# Editing a nanobody against a GYD domain-containing protein

The surface this nanobody covers is mostly helical, with arginines and a glutamate along one stretch and small residues, asparagines and a nearby phenylalanine along the other. It belongs to a bacterial GYD domain-containing protein.

Target sequence: MATYAVLYKYTAEGAKNIRDSVKRAGRIRQENARAGFKVRDVFWTQGSYDMLAIVEAPSEEAMMGAMLNVVAAGNVTSTIMRAFDATEMSRILAQTLPLSQVPKAGSGKARKAAARA

Starting nanobody: QVQLQESGGGLVQAGGSLRLSCATSTHIPSFATMAWFRQAPGKEREFVAVLFWASGDTDYANSVKNRFTISRDNAKNTVYLQMNSLKPEDTAVYYCAARVGGFGFDDEKYYNNWGQGTQVTVSS

In silico complex, binder last:
Amino acid sequence: MATYAVLYKYTAEGAKNIRDSVKRAGRIRQENARAGFKVRDVFWTQGSYDMLAIVEAPSEEAMMGAMLNVVAAGNVTSTIMRAFDATEMSRILAQTLPLSQVPKAGSGKARKAAARA
Amino acid sequence: QVQLQESGGGLVQAGGSLRLSCATSTHIPSFATMAWFRQAPGKEREFVAVLFWASGDTDYANSVKNRFTISRDNAKNTVYLQMNSLKPEDTAVYYCAARVGGFGFDDEKYYNNWGQGTQVTVSS
Repeated sequence: MATYAVLYKYTAEGAKNIRDSVKRAGRIRQENARAGFKVRDVFWTQGSYDMLAIVEAPSEEAMMGAMLNVVAAGNVTSTIMRAFDATEMSRILAQTLPLSQVPKAGSGKARKAAARA
Repeated sequence: QVQLQESGGGLVQAGGSLRLSCATSTHIPSFATMAWFRQAPGKEREFVAVLFWASGDTDYANSVKNRFTISRDNAKNTVYLQMNSLKPEDTAVYYCAARVGGFGFDDEKYYNNWGQGTQVTVSS
């Protein structure tokens, strides 16, 4: 299972039915769970996008296929982003940035880099 | 694209049984949703049954519940519709359909792969 962040914009057609958006999101969660997709969170957003969903899907192919079907229905457009949590990101960093990159103590003071997270 | 081919249609007397098959040209992925729809002459196409490949869950239109059973054979990439206690009202062309995802599982607009259909005729 992989995590995705999905941003939506309503089409003109989708905006006509906006009053049903909360009820529709509940159906989306329940019905997609039967198909092996977990809709973890749904938010309605201000600004350039109208909704955000956090979705767990079995594969990139599955996520893309499901989203093509949703977009083809004509109520929204979407942008799909593969998302990594802290545990996944830690594994990636361990494979990419070996711990041996820490400078040896020597003639100078070891400089501590401030973390922004 | 996945090609779907229905078979098993025919003429049967009321109260009889038929089993429809829907074979695919390729492997059915675990995230597939497979369904049967039907269309009687002069009527809109309507939902009959669905099978979610990932969970094995099934669902049915109220008009066929307890008479029809959707099932699968994973090894053969085949979906079946067992139709028992057939009525003249079940006379229609039956279509196999496929999609990804679950939302709107009973709405034909969410299905993008369709078979050619097989005729089922139930005589009184």

All structures and binding changes here are computed, not measured. Numbering runs sequentially along each chain rather than following an antibody scheme.

Of the binder's three recognition loops, CDR1 touches target F37 and A62, CDR2 gathers around target R34 and A35, and CDR3 spans both stretches. Each mutant is built from and compared with the incumbent, the best design so far. Edits are always in the binder.

## F to R at position 31, T to K at position 58

Do these edits improve predicted recognition of the target?

Result: No, predicted recognition worsens sharply, and the incumbent stays.

F31 in CDR1 rests against target F37 and A62, while the backbone of T58 in CDR2 hydrogen bonds to target R34. The mutant cannot be placed reliably. Positive charge may suit neither a nonpolar patch nor an arginine's neighborhood, but either edit could be responsible.

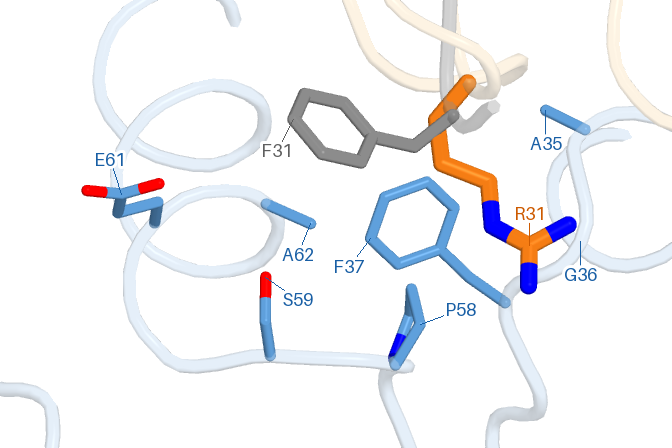
F to R at position 31 near target F37 and A62, with the old side chain gray, the new one orange and target residues blue. Dashes in these pictures mark polar contacts in a single prediction; the text counts only contacts that most of the models share.

## F to L at position 52, F to I at position 103

Is it true that this pair would leave predicted binding unaffected?

Result: No, predicted binding drops steeply, so both edits are discarded.

F52 in CDR2 covers target R34 and A35. F103 in CDR3 lies against target R24, R27 and I28, its backbone bonding to N32. No dependable binding arrangement emerges for the mutant. Flat rings pack well along arginine side chains, so one or both may be hard to replace.

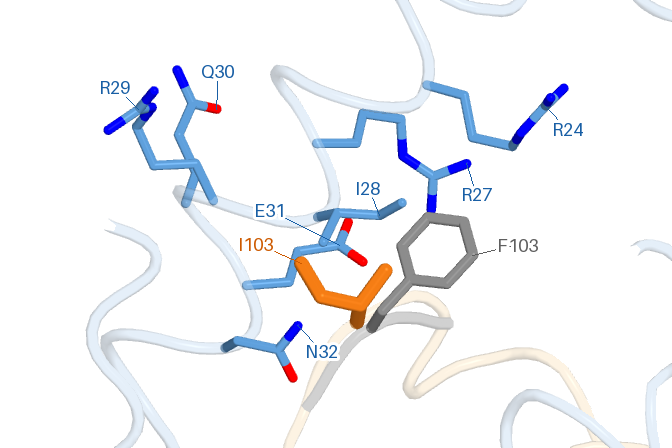
F to I at position 103, overlaid on the earlier design's pose, near target R24, R27 and I28.

## N to L at position 112

Say we engineer this edit into CDR3. Gain, loss, or no real change in predicted binding?

Result: A predicted gain, making this mutant the incumbent.

N112 hydrogen bonds to target N69. Leucine gives that up and settles against target A72, while binder R99 comes to rest on N69. Covering a nonpolar spot is probably worth more here than a polar bond that competes with water.

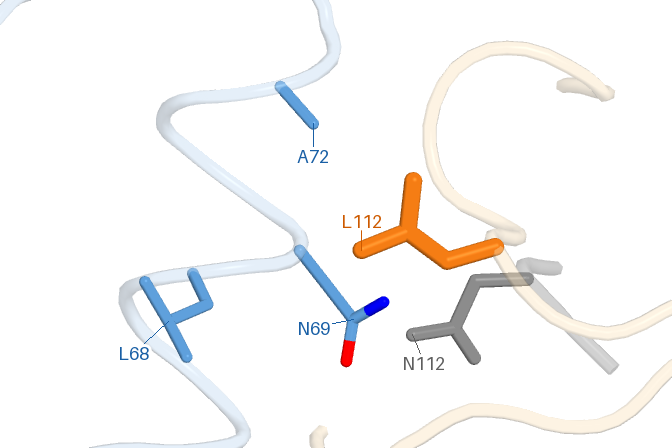
N to L at position 112 beside target L68, N69 and A72.

## R to H at position 99

With this CDR3 edit, would you expect a stronger or weaker binder?

Result: Weaker, by prediction, so R99 stays.

Like arginine, histidine leans on target N69, and it adds a hydrogen bond. However, binder Y110 loses the backbone bond it makes to N69 in the incumbent. The shorter, stiffer side chain may disturb how the loop sits.

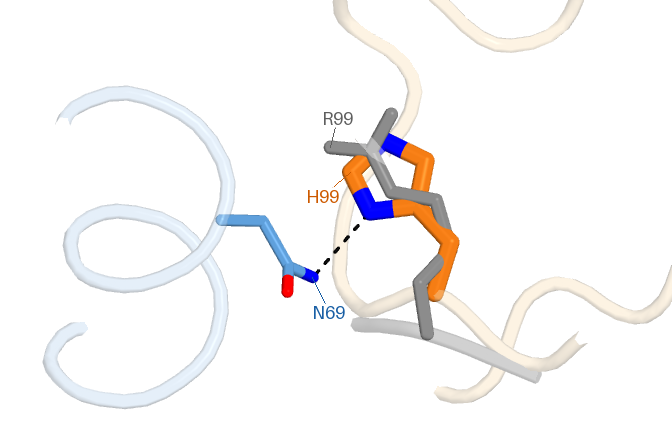
R to H at position 99 beside target N69.

## F to Y at position 31, K to R at position 109

Do these edits reduce predicted binding?

Result: No, they increase it in the model, and both enter the incumbent.

Y31 keeps the ring against target F37 and A62 and also reaches target P58. R109 in CDR3 touches target A73, as lysine does. Both preserve the side chain's character; the wider reach of Y31 may help, but the credit cannot be divided.

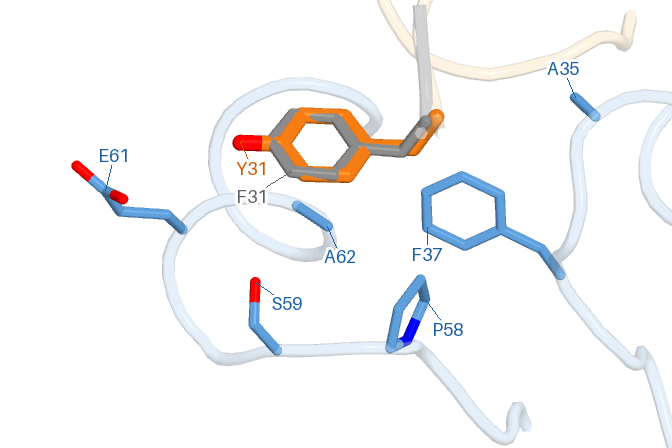
F to Y at position 31 near target F37, P58 and A62.

## R to A at position 99

Would ordering this mutant be expected to give a better binder?

Result: No, a worse one is predicted, and the incumbent stands.

Alanine only grazes target N69, where arginine lies against it. Binder F103 picks up target V70, evidently without compensating. Position 99 seems to need more reach than a methyl group offers.

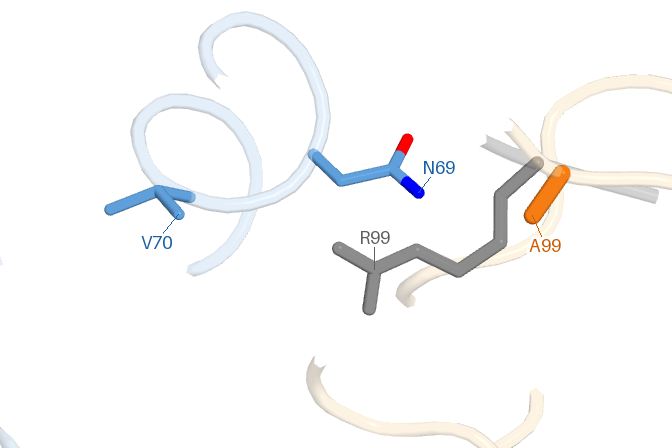
R to A at position 99 near target N69 and V70.

## R to A at position 99, E to P at position 108

Does this CDR3 combination improve predicted recognition?

Result: No, predicted recognition worsens, and neither edit is kept.

A99 again scarcely reaches target N69, and neither residue at 108 holds a lasting target contact. Binder F103 and Y110 lose their backbone bonds to target N32 and N69, respectively. The alanine edit is harmful alone, so proline need not be the cause.

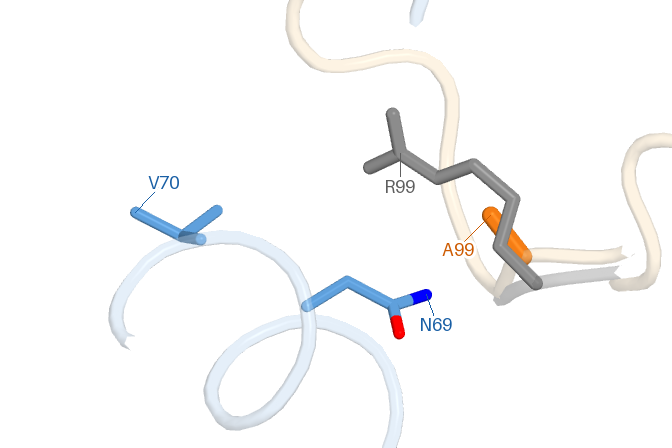
R to A at position 99 in the double mutant, near target N69 and V70.

## R to L at position 99, F to L at position 103

Is it true that these two leucines would leave predicted binding unaffected?

Result: No, predicted binding drops, so the incumbent remains.

L99 still lies against target N69. L103 keeps target I28 and adds V70, but loses the ring's contact with R27 and the backbone bond to N32. That makes position 103 the likelier cause, though it is not tested alone.

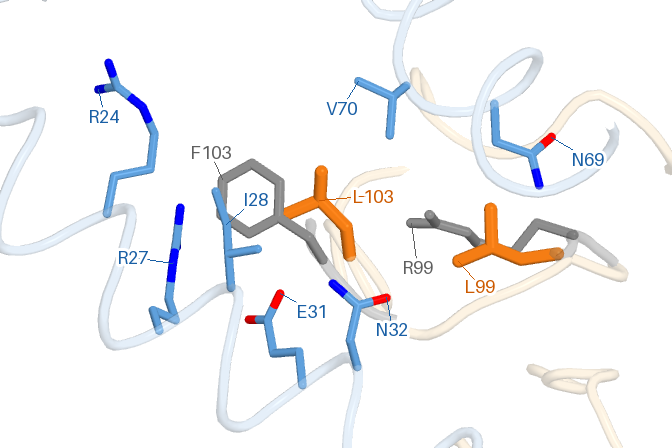
F to L at position 103 and R to L at position 99 near target R27, I28, N69 and V70.

## V to M at position 100, F to R at position 105

Say we make both CDR3 edits. Gain, loss, or no real change in predicted binding?

Result: A large predicted loss, and both are dropped.

V100 nestles among target F37, A62, G65 and A66, its backbone bonding to N69, while F105 lies on target E31. The mutant's placement is too uncertain to read contacts from. Methionine may be too long for its niche, or the ring at 105 may be missed.

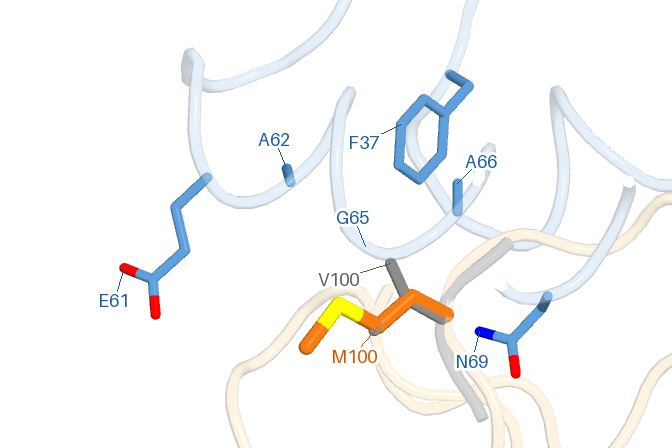
V to M at position 100 near target F37, A62, G65, A66 and N69.

## F to Q at position 52, G to E at position 102

With these edits, would you expect a stronger or weaker binder?

Result: Far weaker, by prediction, leaving the incumbent in place.

The model finds no convincing fit. Glutamine removes the ring over target R34 and A35. Glutamate adds bulk and charge where G102 in CDR3 bonds through its backbone to target N32, next to acidic E31. Either could explain the loss.

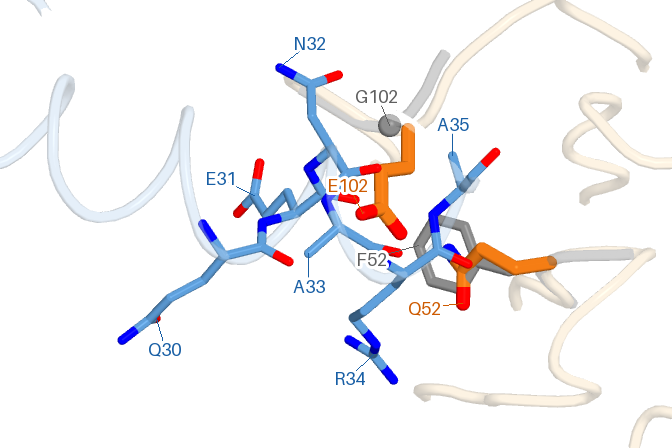
F to Q at position 52 and G to E at position 102, overlaid on the earlier design's pose, near target E31, N32, R34 and A35.

## R to K at position 99, Y to F at position 110

Do these CDR3 edits reduce predicted binding?

Result: No, predicted binding holds, and without a gain the incumbent stays.

K99 hydrogen bonds to target N69 instead of packing against it. F110 keeps target A73 and leans on N69, but loses V70 and its backbone bond. Binder F103 gains target V70, while binder V100 loses target F37 and its N69 bond. The contacts do not explain why these losses cost so little.

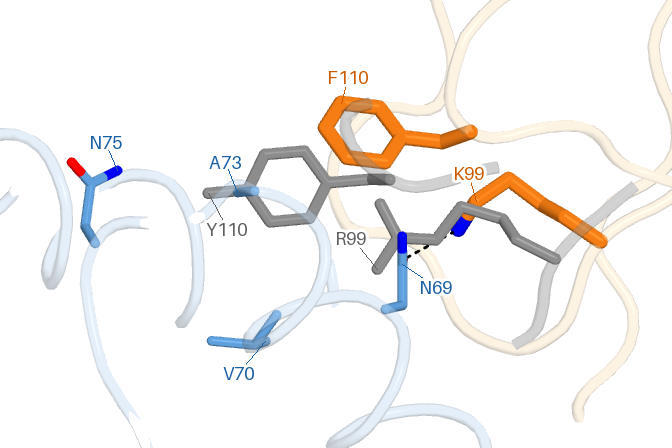
Y to F at position 110 and R to K at position 99 near target N69, V70 and A73.

## W to Y at position 53, R to L at position 99

Would ordering this pair be expected to give a better binder?

Result: No, an equivalent one is predicted, so neither edit is adopted.

Position 53 in CDR2 has no consistent target contact with either ring. L99 preserves packing on target N69. Binder F103 and Y110 gain contacts while V100 and R109 lose some. A sizeable nonaromatic side chain may suffice at 99, even uncharged.

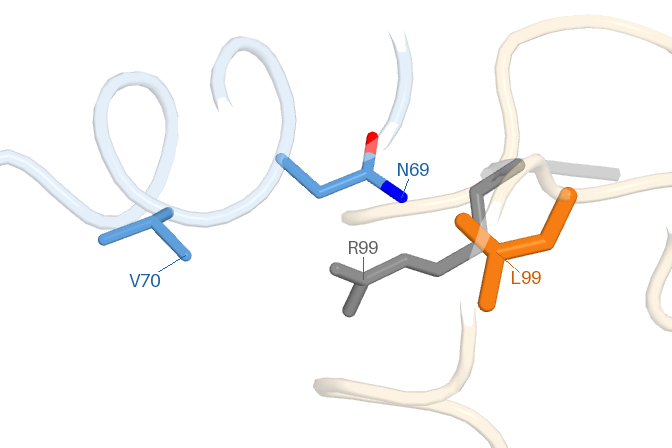
R to L at position 99 near target N69 and V70.

## R to T at position 99, R to N at position 109

Does replacing these two arginines improve predicted recognition?

Result: No, predicted recognition worsens, and both arginines stay.

T99 trades packing on target N69 for a hydrogen bond, and N109 no longer holds target A73. Binder Y110 and L112 also slip off target V70 and A72, respectively. Shorter side chains appear to loosen this end of CDR3.

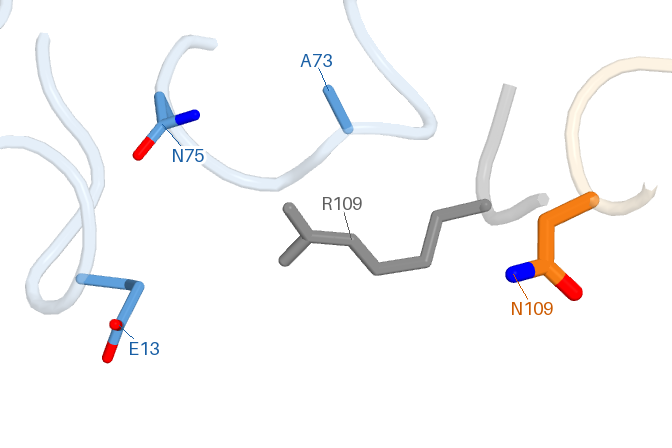
R to N at position 109 near target A73 and N75.

## S to I at position 55, L to T at position 112

Is it true that these edits would leave predicted binding unaffected?

Result: No, predicted binding falls heavily, and the mutant is set aside.

I55 in CDR2 still touches target R34 but lacks serine's hydroxyl and its bond to the R34 backbone. T112 exchanges packing on target N69 and A72 for a hydrogen bond to N69, much like the original asparagine. Both changes plausibly contribute.

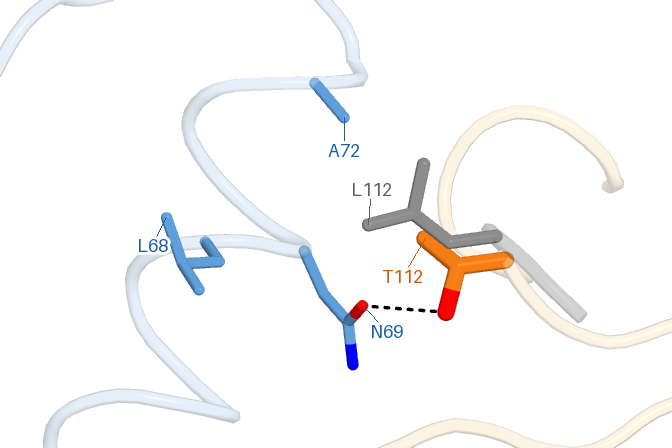
L to T at position 112 beside target L68, N69 and A72.

## E to P at position 108

Say we make this edit alone. Gain, loss, or no real change in predicted binding?

Result: No real change is predicted, so E108 stays.

Neither residue engages the target steadily, and the loop apparently tolerates proline's rigidity. This supports alanine at 99 as the main problem when the two were combined.

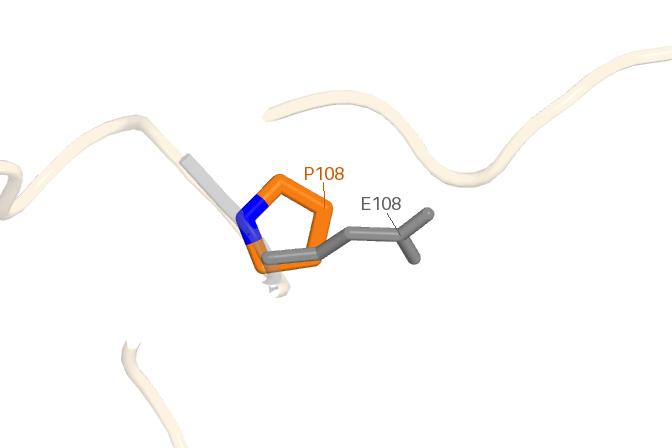
E to P at position 108, with no target residue close enough to draw.

## S to T at position 55, T to I at position 58

With these CDR2 edits, would you expect a stronger or weaker binder?

Result: Weaker, by prediction, and the incumbent is retained.

Both positions keep their hydrogen bonds to target R34, and binder D59 adds packing there. Over in CDR3, binder Y110 loses its backbone bond to target N69. The local contacts offer no clear explanation.

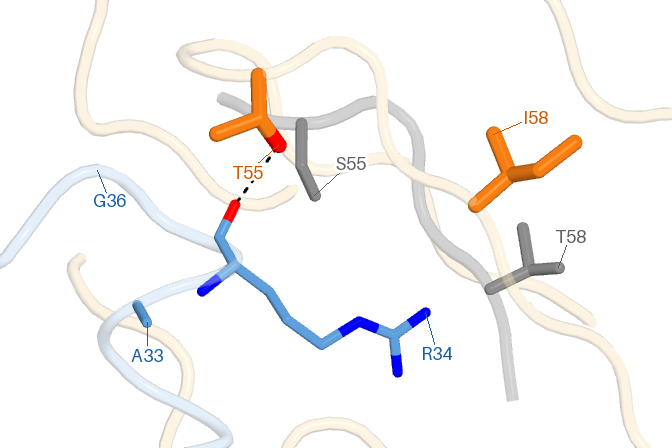
S to T at position 55 and T to I at position 58 near target R34.

## W to Y at position 53, V to A at position 100

Do these edits reduce predicted binding?

Result: No, predicted binding increases, and this mutant becomes the incumbent.

Y53, like tryptophan, makes no lasting target contact. A100 gives up target F37 and A62 but keeps G65, A66 and the backbone bond to N69. A smaller residue may seat the loop more comfortably against the helix, although neither edit is tested alone.

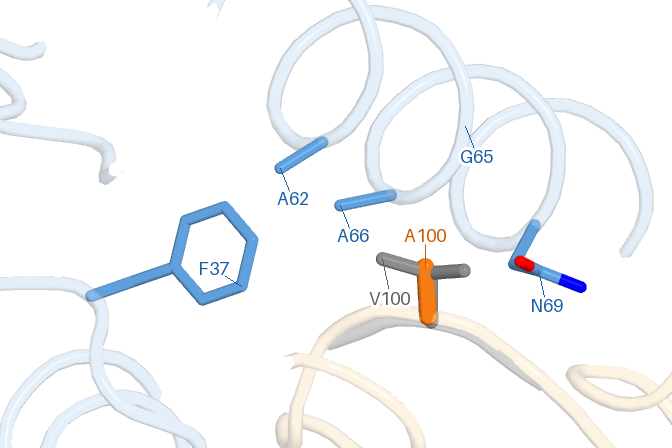
V to A at position 100 near target F37, A62, G65, A66 and N69.

## D to E at position 57, R to Y at position 99

Would ordering this pair be expected to give a better binder?

Result: No, a much worse one is predicted, so the incumbent stands.

D57 in CDR2 forms a salt bridge with target R34, and R99 rests on target N69. The mutant has no trustworthy docked position. Glutamate's extra length may misalign the bridge, or tyrosine may crowd the loop.

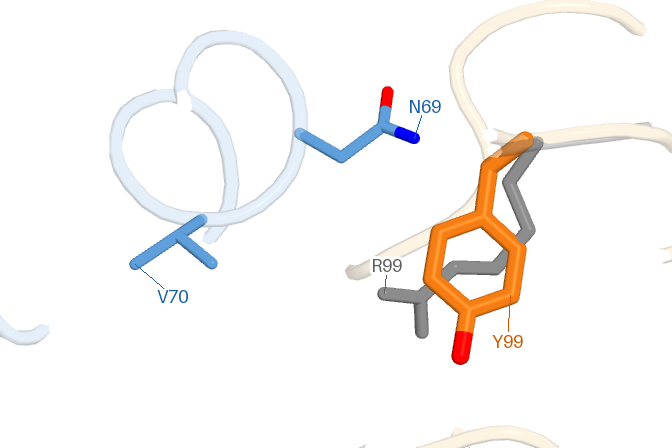
R to Y at position 99 near target N69 and V70.

## What this target wants from a binder

The best design carries five edits: F to Y at position 31, W to Y at position 53, V to A at position 100, K to R at position 109 and N to L at position 112. It is predicted to bind far better than the start, with moderate confidence in the modelled interface.

Final nanobody: QVQLQESGGGLVQAGGSLRLSCATSTHIPSYATMAWFRQAPGKEREFVAVLFYASGDTDYANSVKNRFTISRDNAKNTVYLQMNSLKPEDTAVYYCAARAGGFGFDDERYYLNWGQGTQVTVSS

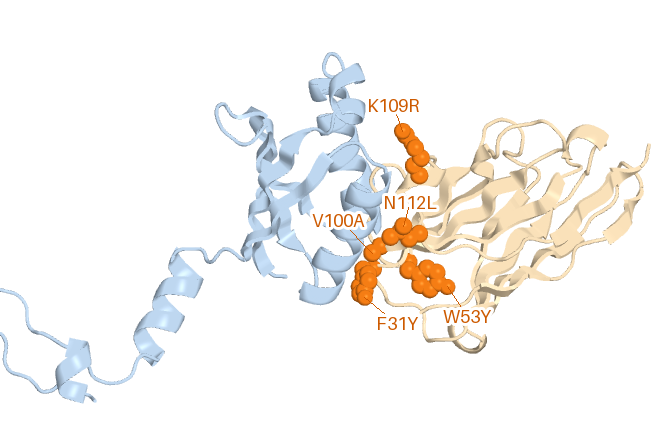
The final complex, with the target pale blue, the binder pale orange and side chains that differ from the start as orange spheres.

The predictions favor aromatic rings at binder position 31, over target F37 and A62; at 52, over target R34 and A35; and at 103, over target R24, R27 and I28. Around target R34, they favor keeping S55, T58 and the salt bridges from D57 and D59. The central CDR3 stays anchored by backbone bonds from G102, F103 and G104 to target N32 and E31, with F105 on target E31 and D106 paired with target R27.

Along the other helix, the predictions favor a small residue at 100, a long side chain such as arginine at 99 against target N69, R109 and Y110 over target A73, and leucine at 112 against target L68 and A72.

They disfavor alanine or histidine at 99 and small polar residues at 112, where a hydrogen bond to target N69 seems a poor substitute for packing. More tentatively, because the evidence comes from paired edits, they argue against removing the interface rings, enlarging positions 100 and 102, or altering the residues around target R34.